The target is a DUF1836 domain-containing protein from Erysipelotrichaceae, possibly one domain of it: MENHALKELAIPRWEELPDLDLYMDQVLSYINSRLEPLSIGEEKTVLTSSMVNNYVKTNIVKPPVKKHYKRYHLAYLFVVMLMKRCFSLSEISRLIRVYSNIEDPERVSRDYNKFITVFESCLREMLETGHSDTEFIADPTLEQQIMINVIRTLCSKIWVQYSLRTVEENGTVTS

The starting design is a 73-residue minibinder: MLSIEKLKRKIEEIEDLIELYGNAIMNTSKRRLKKAEEAKSPEEKERILEDIEKFIKLQLRYLKNSIESVLEN

In silico complex, binder last:
């Protein structure tokens, strides 16, 4: 996997998500094409129908309406697919409950955009400099501190996976 | 394509971006500047100062690109 592939990660913001009713296969295709850069070495980032069904069954993601998925399903699935890299489904359920403050749709879209923006910014910084200590939120509340640490954990894990692949490829090529 | 509601939404997203990157620049740079004041050598101090300027330029580039992306949608 090339350095530039991971740096080209561009998870859609809320306004860029399809505002259409989607069937399961379309959801999988949409999510997987945008998360492909996170498939590093043996670590694959692939959403399957059984995973989506399980997230609905465990109340991590709202059920579809008449077998159709909406923009908010895509947003939640992007976040879940990122968090799943480091956290159990039980932990993800608890984090979503803390993070999302579910009753305000406008707040959900803005919180989603902030999460993705901070995540991508931290990841780019990690890839450029090997660390990220950027303070995006002044005087964060406990809930905001939790979100920041989730993002840092994800970015650190991705950096390790990326760096290990690079070391292994260099050993393979030279040996 | 444009509507009052769509443009209002874009402005709100830009406000959030300015807040995020503004905090990044101000708070992070202030913390790192304190570290430069505590540097053990002139070489370490200069290195820290150069990294701060590079960091600010990078955050400004990200902010610019993010705002342009919002406006293009």
């Amino acid at each position: 996997m090339e350095n530039h592939a991971l740096k080209e990660l561009a998870i859609p913001r809320w306004e860029e998500l399809p505002d259409l009713d989607l069937y399961m296969d379309q959801v999988l295709s949409y999510i997987n094409s945008r998360l492909e850069p996170l498939s590093i070495g043996e670590e694959k980032t692939v959403l399957t129908s059984s995973m989506v069904n399980n997230y609905v069954k465990t109340n991590i993601v709202k059920p579809p309406v008449k077998k159709h998925y909406k923009r908010y399903h895509l947003a939640y699935l992007f976040v879940v697919m990122l968090m799943k890299r480091c956290f159990s489904l039980s932990e993800i359920s608890r984090l979503i409950r803390v993070y999302s403050n579910i009753e305000d749709p406008e707040r959900v879209s803005r919180d989603y955009n902030k999460f993705i923006t901070v995540f991508e910014s931290c990841l780019r910084e990690m890839l450029e400099t090997g660390h990220s200590d950027t303070e995006f939120i002044a005087d964060p509340t406990l809930e905001q501190q939790i979100m920041i640490n989730v993002i840092r954990t994800l970015c650190s894990k991705i950096w390790v996976q990326y760096s290990l692949r690079t070391v292994e490829e260099n050993g393979t090529v030279t040996s | 394509m444009l509507s009052i509601e769509k443009l209002k939404r874009k402005i709100e997203e830009i406000e959030d971006l300015i807040e995020l990157y503004g905090n990044a620049i101000m708070n992070t740079s202030k913390r790192r500047l304190k570290k430069a004041e505590e540097a053990k050598s002139p070489e370490e101090k200069e290195r820290i100062l150069e990294d701060i300027e590079k960091f600010i330029k990078l955050q400004l580039r990200y902010l610019k690109n993010s705002i342009e992306s919002v406006l293009e949608n």

The site includes a helical stretch of the target from S109 to T129, the following loop from H131 to A138, and an N-terminal patch around E15 and E16. The binder meets it with two helices. All structures and binding changes here come from computation, not from laboratory measurement. Each trial mutates the baseline, meaning the best design so far, which at first is the starting design.

Trial 1 is D16->A + S69->T, and computed binding goes down. In the baseline, D16 on binder helix 1 forms a salt bridge with target R110 and lies against target K114, while S69 on helix 2 grazes target E16. The variant cannot be placed reliably on the target. Losing an acid beside basic residues is a plausible cause, but neither mutation is tested alone.

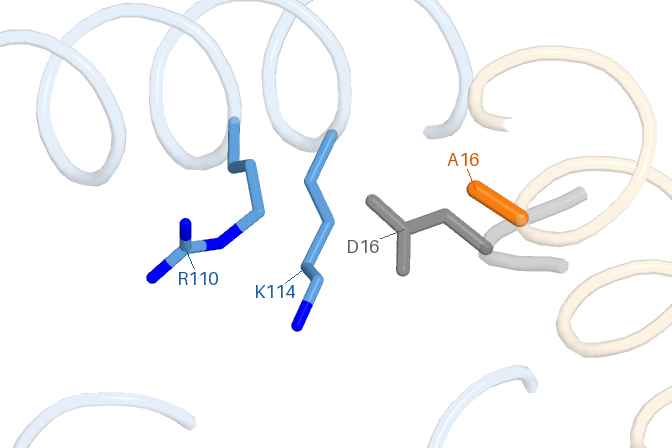
D16->A beside target R110 and K114, with the old side chain gray, the new one orange and target residues blue, as in all the close-ups. The close-ups each come from a single predicted structure, whose polar contacts are dashed; the discussion ignores those that don't recur across predictions.

Trial 2, E13->K + F55->L, sends computed binding sharply down. Binder E13, on helix 1, sits near the like charge of target E15, and binder F55, on helix 2, rests on target T134. Lysine might seem a good partner for E15, but the variant has no dependable bound structure, and its effect cannot be separated from that of losing the aromatic ring.

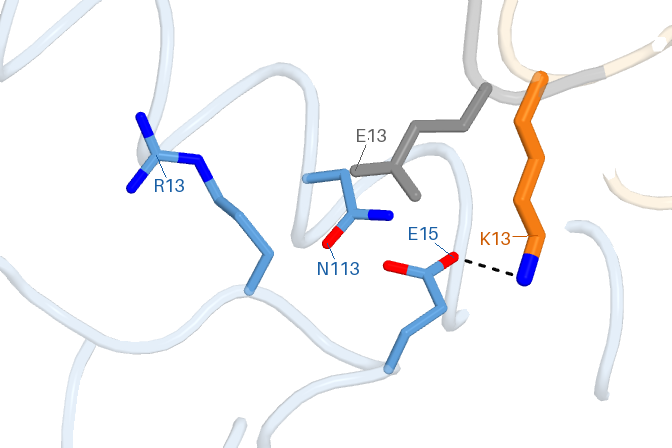
E13->K with target R13, E15 and N113.

In trial 3, F55->A alone, computed binding goes down. Alanine removes the ring that covers target T134, and the binder's placement becomes uncertain. A large hydrophobic side chain probably helps hold helix 2 against the target loop.

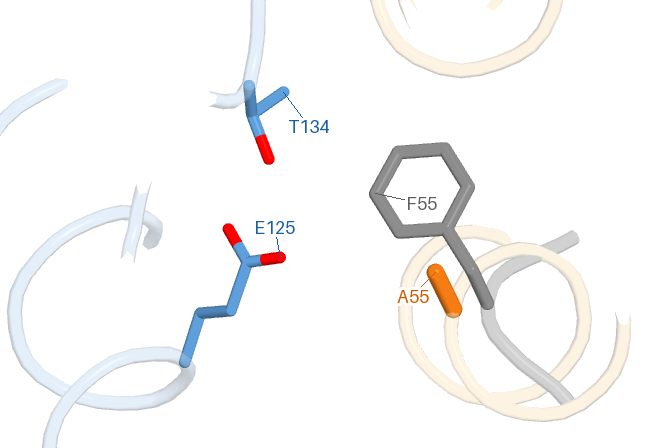
F55->A with target E125 and T134.

Trial 4 makes A24->K, and computed binding goes down steeply. A24, on binder helix 1, touches target F136, and its backbone hydrogen-bonds to that of target E135. No trustworthy pose emerges with lysine. Where two backbones come this close, a long, charged side chain is likely to be a poor fit.

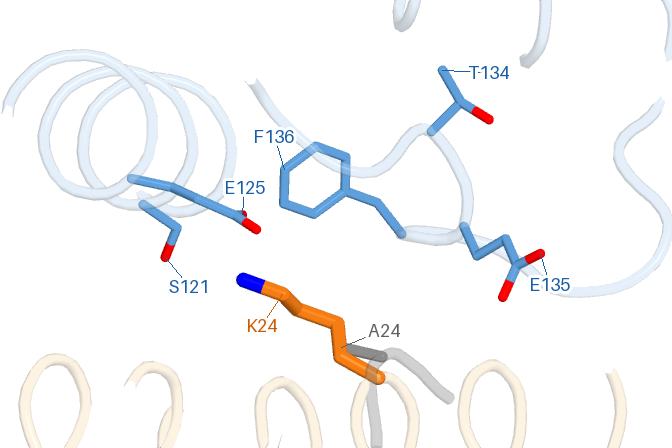
A24->K with target S121, E125, T134, E135 and F136.

With L17->W + R31->I in trial 5, computed binding goes down. Both sit on binder helix 1: L17 only brushes target T117, whereas R31 forms salt bridges with target D133 and E135 and hydrogen-bonds to the D133 backbone. Isoleucine can do neither, and tryptophan adds considerable bulk. Either mutation could be responsible, and the variant's pose is too uncertain to show which.

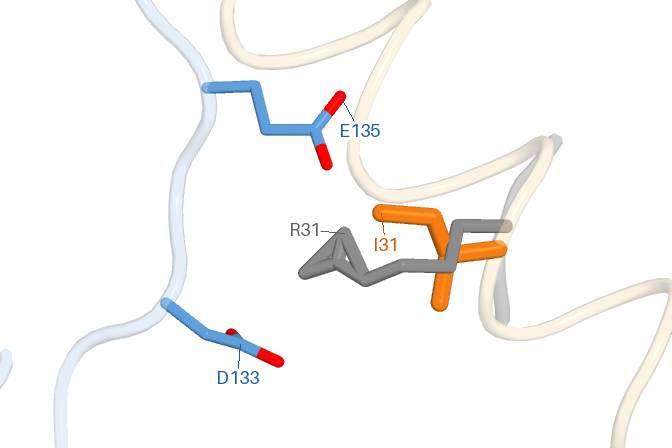
R31->I with target D133 and E135, the variant laid onto the baseline's pose.

Trial 6 is R9->E, and computed binding again goes down. Arginine, early in binder helix 1, lies along target E15, pairs with its charge and hydrogen-bonds to target S109. Glutamate keeps no stable contact, as might be expected of an acid facing another acid.

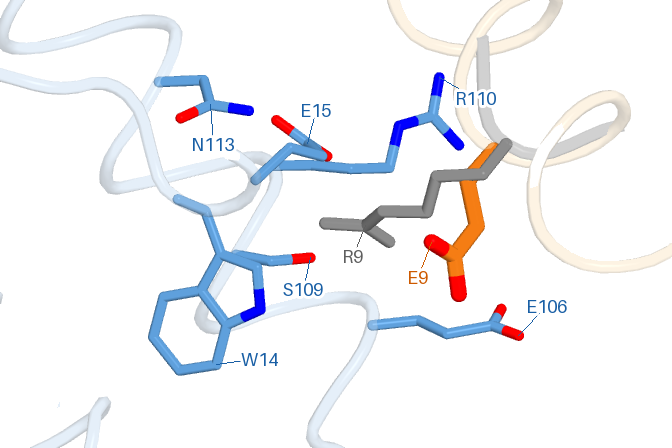
R9->E with target W14, E15, E106, S109, R110 and N113.

For trial 7, Y21->E + Q59->V, computed binding goes a long way down. Y21, on binder helix 1, nestles against target T117 and F136 and hydrogen-bonds to target S121. Q59, on helix 2, just reaches F136. The variant's position on the target is unresolved. Replacing a ring with a charge in this largely nonpolar patch looks costly, though the valine may contribute too.

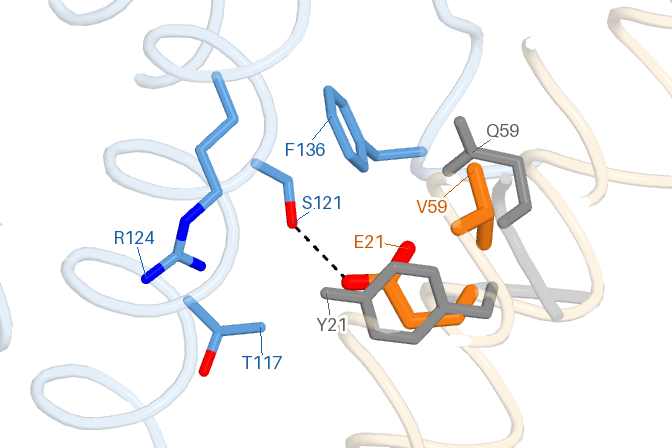
Y21->E + Q59->V with target T117, S121, R124 and F136.

Trial 8 introduces N65->E, and computed binding goes up. The asparagine on binder helix 2 has no lasting contact, but glutamate forms a salt bridge with target R124, the likely source of the gain. Helix 1 adjusts as well: binder N27 gains a hydrogen bond to the target E135 backbone, while binder N23 lets go of target F136. N65->E joins the baseline.

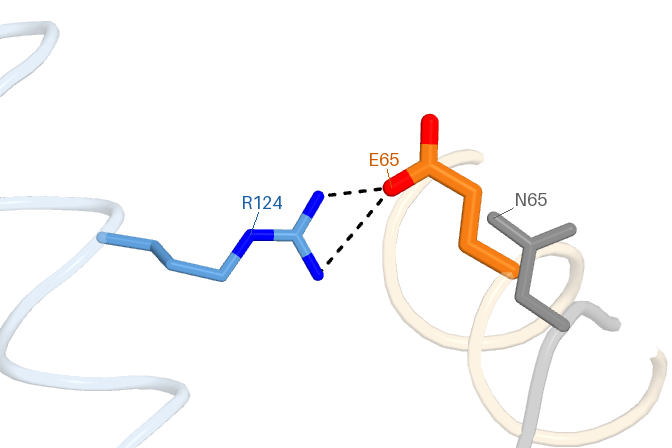
N65->E with target R124.

Trial 9, N73->G, leaves computed binding about level. The binder's last residue touches and hydrogen-bonds to target E16, and glycine gives this up. Chain ends are often mobile, which may be why the contact counts for little. The baseline keeps N73.

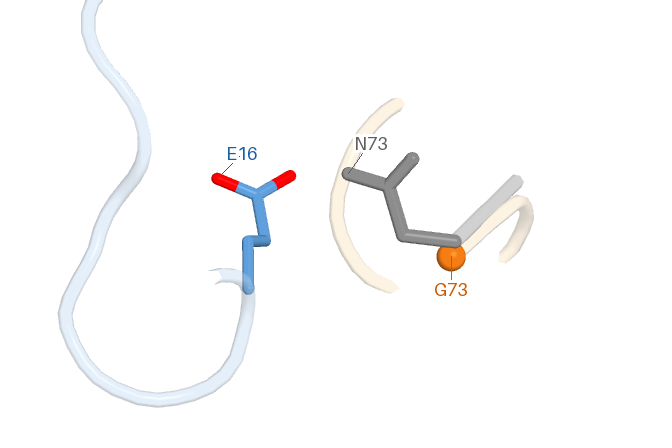
N73->G with target E16.

Trial 10 tries A24->S, and computed binding goes down heavily. Serine adds only a hydroxyl to the side chain that touches target F136, yet the complex can no longer be modelled with confidence. Taken with the lysine result, this suggests a tight, nonpolar spot that tolerates neither extra size nor a polar group.

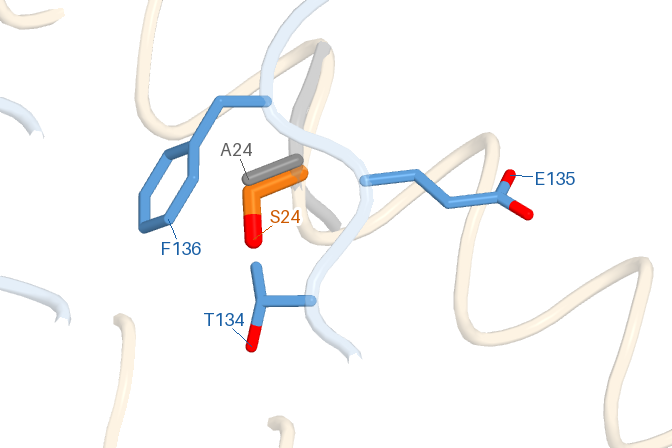
A24->S with target T134, E135 and F136.

In trial 11, E13->Q, computed binding goes up. Glutamine keeps glutamate's shape and still lies against target E15, but a hydrogen bond replaces the like-charge encounter. Binder R9 also settles against E15. Relief of repulsion is a reasonable explanation; the earlier lysine, paired with F55->L, leaves open whether a positive charge could also serve. E13->Q is carried forward.

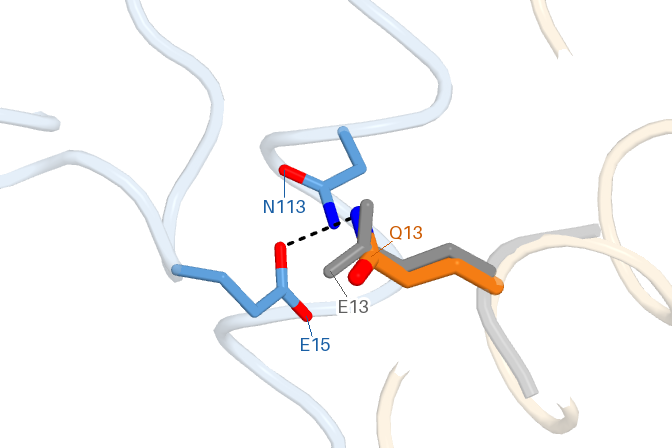
E13->Q with target E15 and N113.

Trial 12 is L58->F, and computed binding goes down. Leucine on binder helix 2 sits against target E125, whereas phenylalanine only skims target E128. On the other helix, binder N27 loses its hold on the target E135 backbone and on A138. The larger, rigid ring seems to fit less well and to shift the binder.

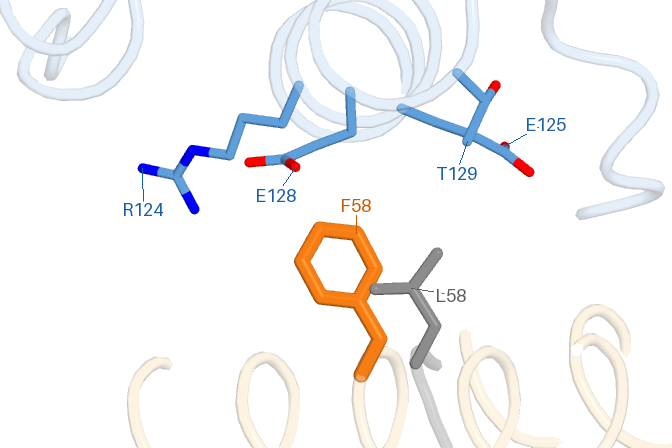
L58->F with target R124, E125, E128 and T129.

After N27->I in trial 13, computed binding is essentially unchanged. Isoleucine on binder helix 1 gives up the hydrogen bond to the target E135 backbone, but still touches target E135 and A138 and adds I137. The extra nonpolar contact may offset the lost bond. N27 stays in the baseline.

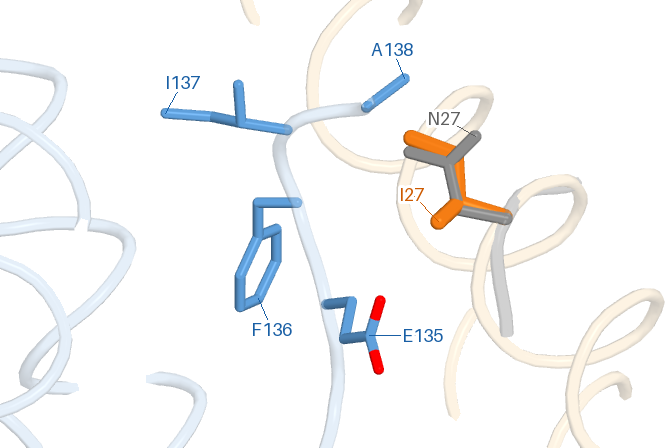
N27->I with target E135, F136, I137 and A138.

Trial 14 makes Y62->G, and computed binding goes far down. Tyrosine on binder helix 2 lies across target R124 and E125, hydrogen-bonding to the E125 backbone and to target E128. Glycine retains only a faint touch on R124. The loss of both packing and hydrogen bonds probably explains the drop, and glycine may also weaken the helix.

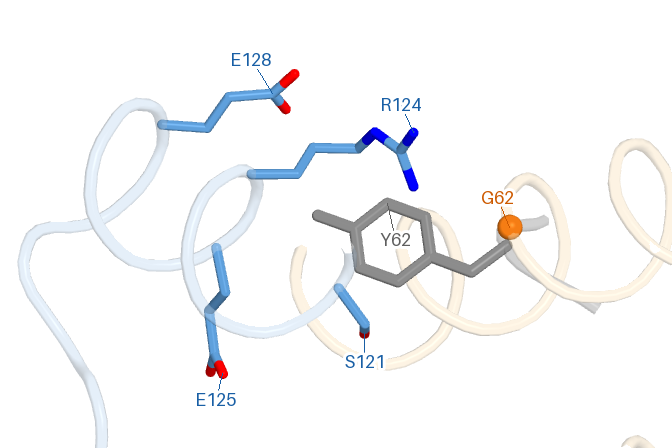
Y62->G with target S121, R124, E125 and E128.

With Q59->N in trial 15, computed binding goes down by a wide margin. Binder Q59 makes only glancing contact with target S121, E125 and T134; asparagine, one carbon shorter, has no persistent contact, and binder N27 loses its links to target E135 and A138. Such light contacts do not readily explain so large a change, though side-chain length may matter here.

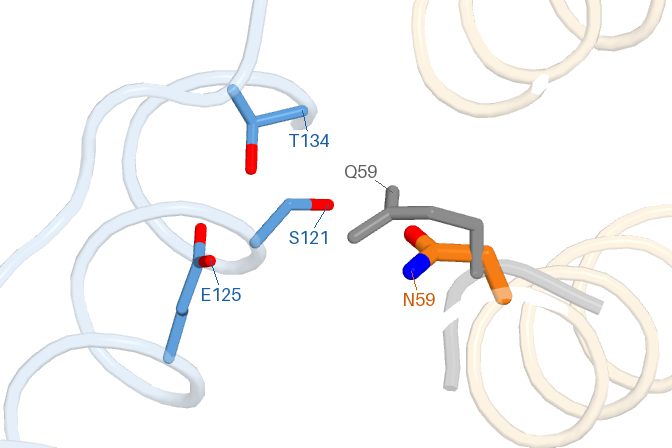
Q59->N with target S121, E125 and T134.

Trial 16 combines F55->V + R61->S on binder helix 2, and computed binding goes down sharply. Valine loses the packing on target T134 and merely brushes target E125, T129 and H131. Serine loses arginine's salt bridge with target E128, along with its like-charge approach to target R124. The result agrees with the cost of shrinking F55 in trial 3, but each mutation's share is unknown.

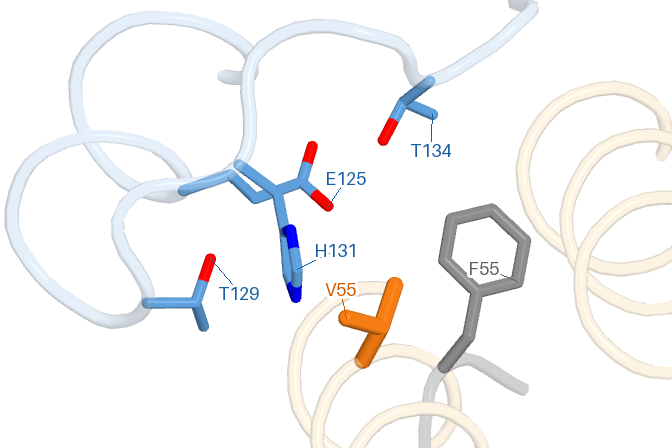
F55->V with target E125, T129, H131 and T134.

In trial 17, E65->R, computed binding goes down markedly. The salt bridge to target R124 disappears, and the binder's new arginine finds no regular partner. Comparing asparagine, glutamate and arginine at this position suggests that a negative charge is what suits the spot opposite R124.

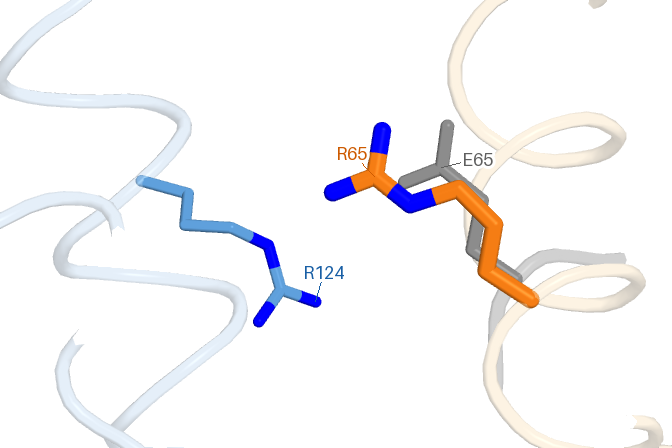
E65->R with target R124.

Trial 18 is Q59->M + S69->R, and computed binding goes up. Methionine, similar in length to glutamine, keeps the light contacts with target S121, E125 and T134. Binder S69 has no consistent contact in the baseline, but arginine reaches from helix 2 to the target's N-terminal patch. It lies against A10, hydrogen-bonds to the A10 and I11 backbones and forms a salt bridge with E16, despite the nearby positive charge of target R13. These contacts make arginine the likelier contributor, though neither mutation is isolated. Both are kept.

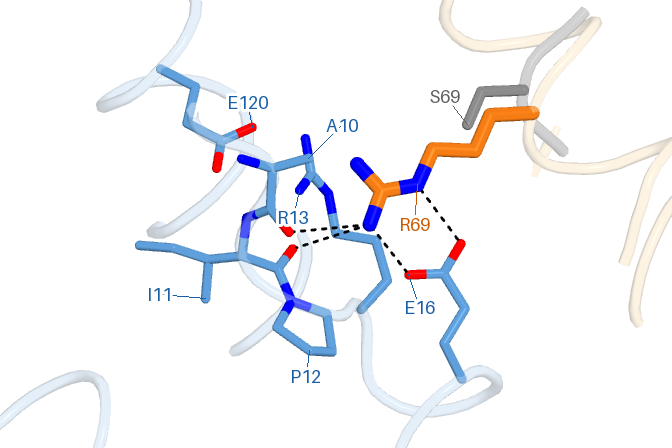
S69->R with target A10, I11, P12, R13, E16 and E120.

The best design overall carries E13->Q + Q59->M + N65->E + S69->R. Its computed binding is far above that of the start, and its interface is predicted with confidence.

Its sequence is: MLSIEKLKRKIEQIEDLIELYGNAIMNTSKRRLKKAEEAKSPEEKERILEDIEKFIKLMLRYLKESIERVLEN

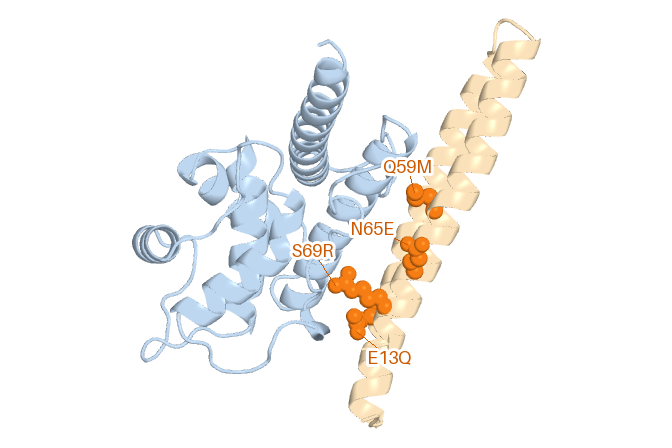
The whole final complex, with the target pale blue, the binder pale orange and side chains that differ from the start as orange spheres.

For this target, the predictions favor a closely packed centre. Binder L20, Y21 and A24 cover the patch formed by target T117, V118 and F136, with alanine preferred at 24 over serine or lysine. On helix 2, they favor phenylalanine at 55 against target T134, leucine at 58 against target E125, and tyrosine at 62 across target R124 and E125. Binder position 59 appears to need the reach of glutamine or methionine.

Around that centre, the predictions favor matched charges and hydrogen bonds: binder R9 and neutral Q13 facing target E15, and binder E65 facing target R124. Binder D16 with target R110, R31 with target D133 and E135, R61 with target E128, and R69 with target E16 fit the same pattern, although these positions are changed only in paired mutations. Binder positions 27 and 73 tolerate the substitutions tried. The changes to avoid, by these predictions, are shrinking the aromatics at 55 and 62, adding bulk or polarity at 24, putting a ring at 58, shortening 59, and placing a like charge opposite target E15 or, from position 65, opposite target R124.